Target, a DUF4242 domain-containing protein from the Terrabacteria group: MPSYLVETFLARGAAGERQAREQRASSAAEALTRAGTRVRFGGSIHLPEDEICFFTFEAPSGREAALVAQRADLEPLRVVEAVSSIETTACLADRKEHPR

Starting binder, a 124-residue nanobody: QVQLVESGGGLVQPGGSLRLSCAASGFTFRAYAMNWVRQPPGKGLEWVSGIDRRGLTTTYADSVEGRFTIIRDNDKKMVYLQMTSLKTEDTAVYYCAREGVSYDGDPITPLDVEGQGTQVTVSS

Predicted structure:
Amino acid sequence: MPSYLVETFLARGAAGERQAREQRASSAAEALTRAGTRVRFGGSIHLPEDEICFFTFEAPSGREAALVAQRADLEPLRVVEAVSSIETTACLADRKEHPR
Amino acid sequence: QVQLVESGGGLVQPGGSLRLSCAASGFTFRAYAMNWVRQPPGKGLEWVSGIDRRGLTTTYADSVEGRFTIIRDNDKKMVYLQMTSLKTEDTAVYYCAREGVSYDGDPITPLDVEGQGTQVTVSS
């Protein structure tokens, strides 16, 4: 399954909230998998200075990654496909244009 | 829950100036990019300007670039649109909008238009 990054806001002083969000993400992924939607939570990365927390999921598409993030109440801002190889640590999807 | 309240519109002559305000509540304002959109009489919604959550990157439609300035104040949960050199073509109802979730590979980011808007009328 492809990997996705779910970008969220997390205040620099909210490290305890990150752990609670990870527990919700793991539980939501397991619940959706039992219900027939294959998703797996992979972990999170908090950038405190930027106030960004990324949650990683393996999912068939960005739609399922967004669904698990919504069920886990992560308040997603952006869902992007991540592509990695043995020679890289991260890949980010193309930027989007603003809608009309 | 989410509330966006626009104000500051009015009647001005061509070449005039106005500053629109948007008061936000019901969500974590500093987490979201914000935009202005407008609806000219008898036409659909048209994107005007956007600003990222920190106010470091601003974007403008070609038709307003150089004349309009978007500003945000995260402490007061406000977005502003400073408009100068107004033209009759700028006549519209103006709305502020919170950005919705953007997805990889989708060139369009949804905008949440929640308010009643504020009328700007530019005429002689």

The site combined the target's Phe9, an acidic patch from Glu49 to Glu51, and a stretch from Pro76 to Val80 running from loop into strand beside a helix. The nanobody's first binding loop (CDR1) gathered around target Phe9, CDR2 faced the acidic patch, and CDR3 paired with the strand, backbone to backbone.

All structures and binding effects here were computed, not measured in a laboratory. Numbering is sequential along each chain rather than by an antibody scheme, and residues are the binder's unless marked as the target's. Each variant was built on and compared with the reference, the best design so far.

## Variant 1

The T59N/D104Y/D106N variant was predicted to bind worse than the starting design, and it had no reliable pose. Of the replaced residues, only Asp104 had made steady contacts, with target Val79 and Val80, making its mutation the likeliest cause.

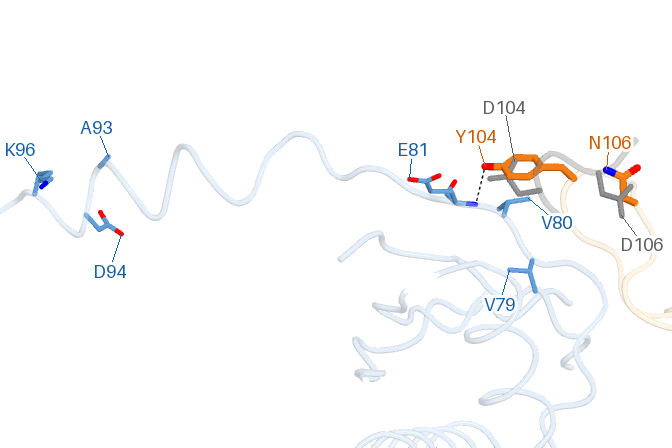
D104Y and D106N near target Val79, Val80 and Glu81, with old side chains gray, new ones orange and target residues blue. In every panel, a dashed line is a polar contact in that particular model; a bond that most other predictions lack is treated as absent in the text.

## Variant 2

Engineered into the reference, T28N/N35S/P107E loosened predicted binding. Thr28 had rested on target Phe9, while Asn35 and Pro107 had no lasting contacts. No dependable pose emerged, so a disturbed contact could not be distinguished from a change in loop shape.

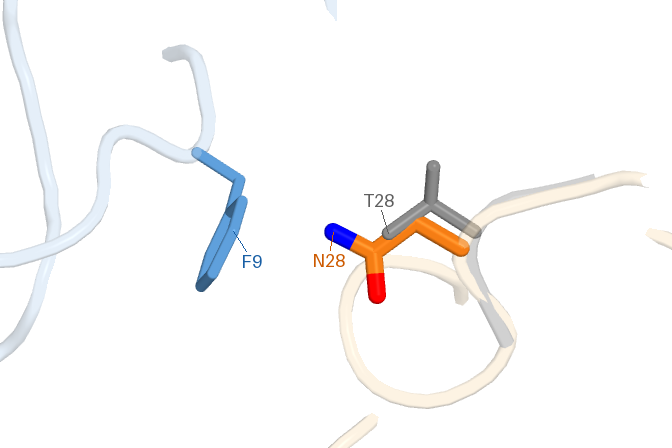
T28N beside target Phe9.

## Variant 3

R30V was predicted to enhance affinity and became the reference. Valine kept the packing on target Phe9 but gave up arginine's salt bridge to target Glu51. The pose shifted: Thr28 gained hydrogen bonds to target Glu75, Tyr32 settled against that same residue, and Arg54 lost its hydrogen bond to the backbone of target Asp50. The compact side chain may have let CDR1 seat better.

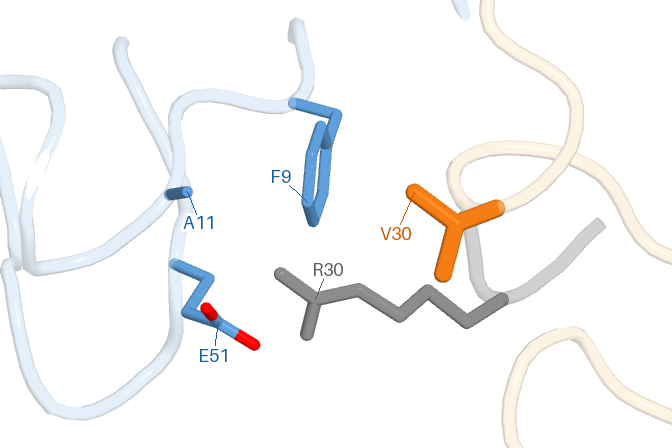
R30V with target Phe9, Ala11 and Glu51.

## Variant 4

The V30F/R54T/Y103M variant bound worse in the prediction. Phe30 still met target Phe9, but Thr54 lost the salt bridge Arg54 had made to target Glu51. Met103 kept target Gly62 and Val79 while releasing Arg63 and Ala66, suggesting that a ring covered this helix better. Tyr32 and Arg53 also lost contacts, and new CDR3 packing on target Arg78 apparently did not compensate.

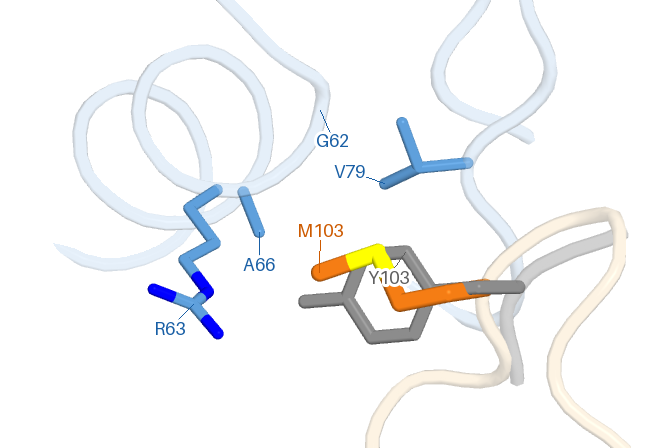
Y103M among target Gly62, Arg63, Ala66 and Val79.

## Variant 5

Introduced alone, Y32V greatly loosened modelled binding and left no credible pose. The tyrosine had lain against target Glu75 and Leu77, and valine was probably too short to cover that surface.

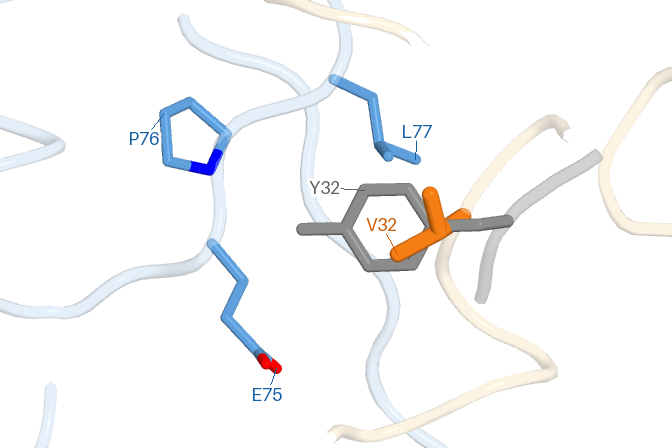
Y32V near target Glu75, Pro76 and Leu77.

## Variant 6

A31G/R54K/V101I was predicted to raise affinity, and all three mutations were carried forward. Ile101 kept valine's contact with target Pro76 and extended to target Gln70. Gly31 only grazed target Phe9, where alanine had packed, and Lys54 reduced the salt bridge with target Glu51 to a glancing contact. Isoleucine's extra carbon seemed the likeliest benefit, although this comparison did not isolate it.

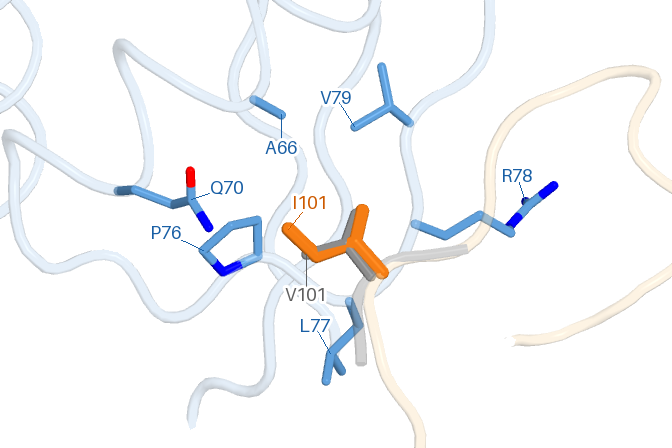
V101I with target Gln70, Pro76 and their neighbours.

## Variant 7

With F27S/R98N/I101V, predicted binding was far worse, and the nanobody could not be placed reliably. Ile101 had packed against target Gln70 and Pro76. Phe27 and Arg98 had merely brushed target Glu75, but residues at these loop bases often support a nanobody's own structure, so any of the three could have mattered.

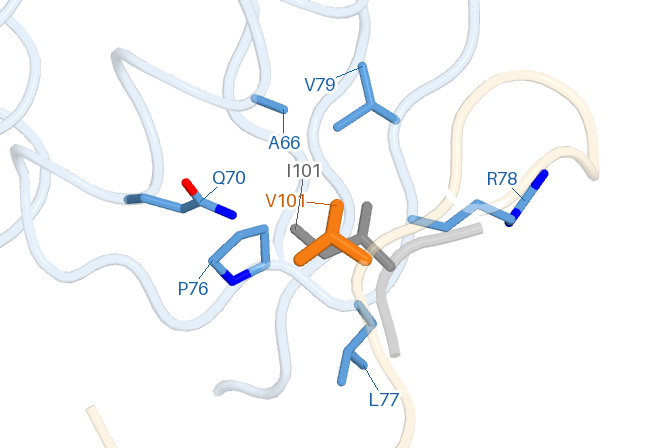
I101V near target Ala66, Gln70 and Pro76.

## Variant 8

Built into the reference, R53K/I101L/Y103W sharply weakened computed binding. Arg53 had packed on target Phe9, hydrogen-bonded to the backbone of target Asp50 and formed a salt bridge with target Glu51. Lysine, lacking arginine's flat, multi-donor tip, only skimmed them. Leu101 traded target Gln70 for Leu77 and Arg78, while Trp103 kept tyrosine's partners. Position 53 showed the clearest loss, though its share of the effect was unknown.

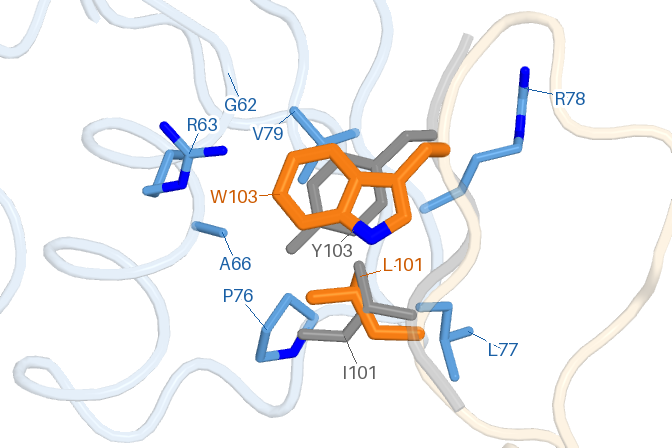
I101L and Y103W with target Gly62, Arg63, Ala66 and Pro76 through Val79.

## Variant 9

K54N/S102F/D104L was predicted to reduce affinity greatly, and no trustworthy pose remained. Lys54 had hardly engaged the target, whereas Ser102 and Asp104 had paired with its strand at Leu77 and Val79. Those were backbone bonds, but bulkier side chains could have kept the two strands apart.

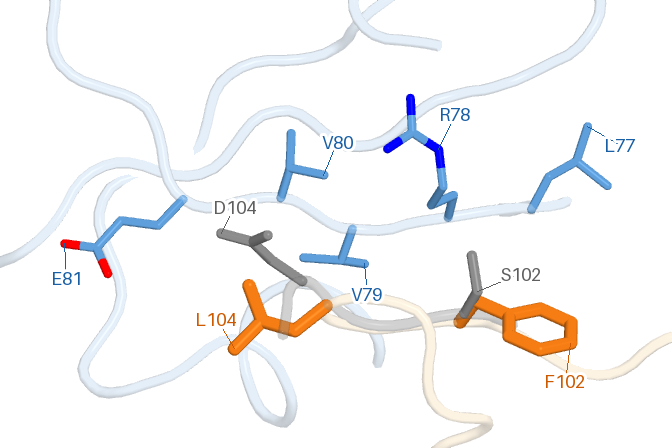
S102F and D104L along target Leu77 through Glu81.

## Variant 10

The V30Y/G31M/R53L variant was expected to bind far worse, and its placement was uncertain. All three positions had bordered target Phe9. Tyrosine and methionine may have crowded that ring, and leucine could not supply arginine's polar bonds to target Asp50 and Glu51.

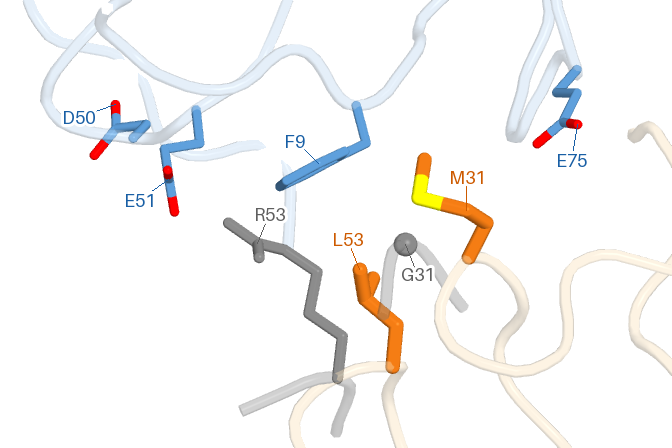
G31M and R53L near target Phe9, Asp50, Glu51 and Glu75.

## Variant 11

Added to the reference, R53K/S102D/Y103M severely loosened predicted binding and gave no convincing pose. The mutations removed the arginine at the target's acidic patch, put a charge into the segment paired with its strand, and took the ring from its helix. Lys53 and Met103 had each appeared in an earlier unfavorable combination, but neither was tested alone.

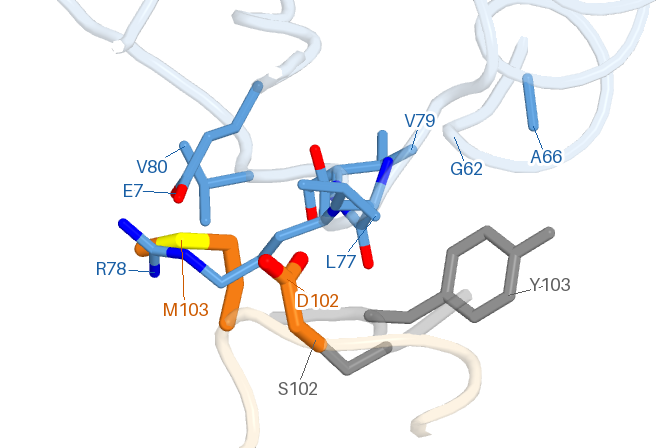
Y103M and S102D, laid onto the reference pose, near target Gly62, Ala66 and Leu77 through Val80.

## Variant 12

I101V, compared with the reference, was predicted to cut affinity sharply. Trimming the side chain that had spanned target Gln70 and Pro76 left no reliable pose. This isolated isoleucine as important in this background. Valine had supported a pose before Gly31 and Lys54 arrived, so their lighter contacts may have made the extra packing more necessary.

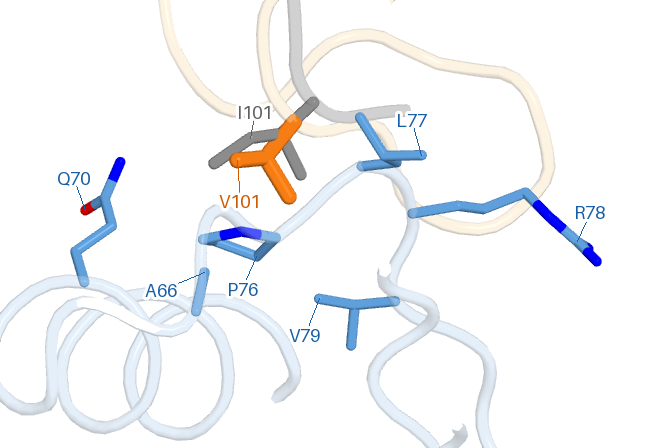
I101V beside target Gln70 and Pro76 through Val79.

## Variant 13

The I101V/Y103F/G105D variant was predicted to bind better and became the reference. Val101 retained only target Pro76, and Phe103 kept all of tyrosine's partners. Where Gly105 had made no steady contact, Asp105 formed a salt bridge with target Arg63, and Asp104 gained a hydrogen bond to the backbone of target Glu81. These polar anchors may have offset the shorter residue 101, illustrating how a mutation's cost can depend on its neighbours.

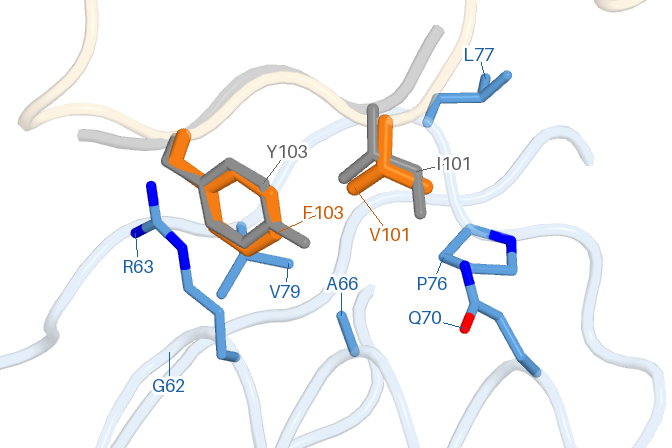
Y103F and I101V with target Arg63, Ala66, Gln70, Pro76 and Val79.

## Variant 14

Engineered into the new reference, F27R/V101W/F103V greatly weakened modelled binding, leaving the pose unresolved. Tryptophan may have been too large beside target Pro76, and valine too small to span the target's helix and Val79. Replacing Phe27, only lightly in touch with target Glu75, might also have unsettled CDR1.

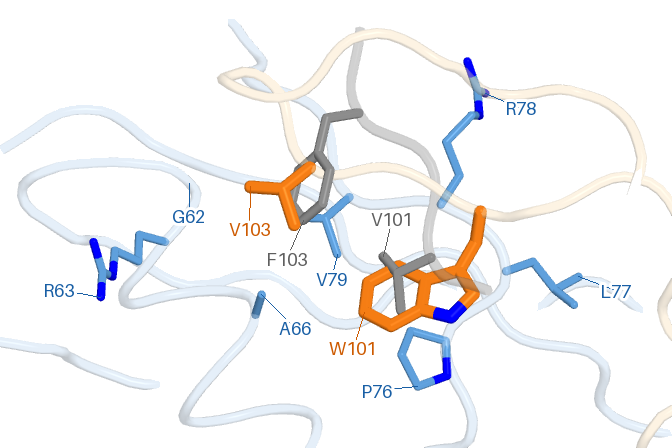
V101W and F103V near target Arg63, Ala66, Pro76 and Val79.

## Variant 15

D104G was predicted to lower affinity. Glycine preserved the backbone pairing with target Val79 but lost the packing on target Val80 and the hydrogen bond to target Glu81. Asp105 also lost its salt bridge to target Arg63, suggesting that a more flexible loop held its neighbour less well.

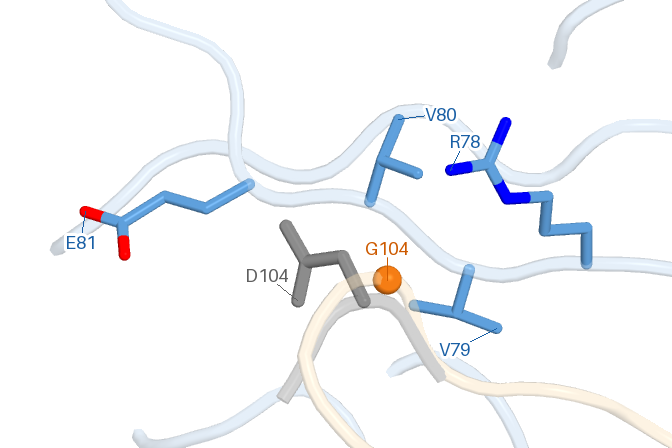
D104G alongside target Arg78 through Glu81.

## Variant 16

For T28P/S102T/F103Y, computed binding was far worse. Pro28 still touched target Phe9 and Glu75 but, with neither a hydroxyl nor a backbone NH, lost threonine's hydrogen bonds to the latter. Tyr32 also left target Glu75, and Arg53 lost target Phe9 and Glu51. Thr102 and Tyr103 kept the previous contacts, so proline was the most plausible cause.

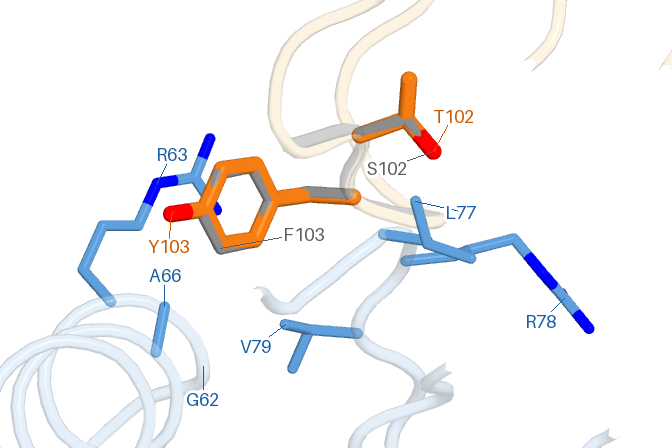
F103Y and S102T with target Gly62, Arg63, Ala66 and Leu77 through Val79.

## Variant 17

Placed in the reference, Y32F/R53K/D105Q loosened predicted binding. Phe32 preserved tyrosine's packing, but Lys53 again fell short of arginine's contacts, and neutral Gln105 lost the salt bridge to target Arg63. Asp104 also lost its backbone bond to target Val79. These polar losses probably outweighed new packing between Glu99 and target Leu77.

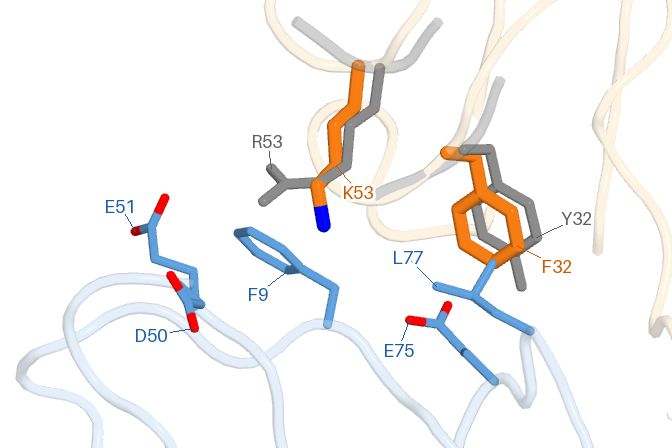
Y32F and R53K near target Phe9, Asp50, Glu51, Glu75 and Leu77.

## The highest-ranked design

Variant 13 ranked best overall: QVQLVESGGGLVQPGGSLRLSCAASGFTFVGYAMNWVRQPPGKGLEWVSGIDRKGLTTTYADSVEGRFTIIRDNDKKMVYLQMTSLKTEDTAVYYCAREGVSFDDDPITPLDVEGQGTQVTVSS

It carried R30V/A31G/R54K/Y103F/G105D, with position 101 back at valine. Its predicted binding was far better than the starting design's, and its interface was modelled with confidence.

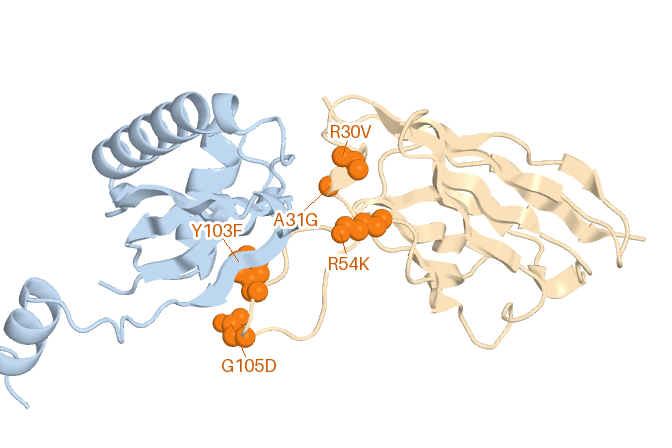
The whole final complex, with the target pale blue, the binder pale orange and side chains that differ from the start as orange spheres.

## What the predictions favored

In CDR1, the predictions favored a hydrogen-bonding Thr28 at target Glu75, a compact hydrophobic Val30 on target Phe9, and an aromatic residue 32 over target Glu75 and Leu77. In CDR2 they favored Arg53, which linked target Phe9, Asp50 and Glu51, although it was only ever replaced alongside other mutations.

In CDR3, the preferred arrangement paired a small Ser102 and Asp104 with the target strand, set an aromatic residue 103 between the target's helix and Val79, and offered acidic Asp105 and Asp106 as salt-bridge partners for target Arg63. Position 101 suited a β-branched hydrophobe on target Pro76: isoleucine, or valine when accompanied by Phe103 and Asp105.

The clearest things to avoid were removing the ring at 32, placing glycine at 104, and shortening Ile101 without compensation. Combined mutations argued more tentatively against proline at 28, lysine or leucine at 53, bulky residues at 30, 31, 101 or 102, and a nonaromatic residue at 103.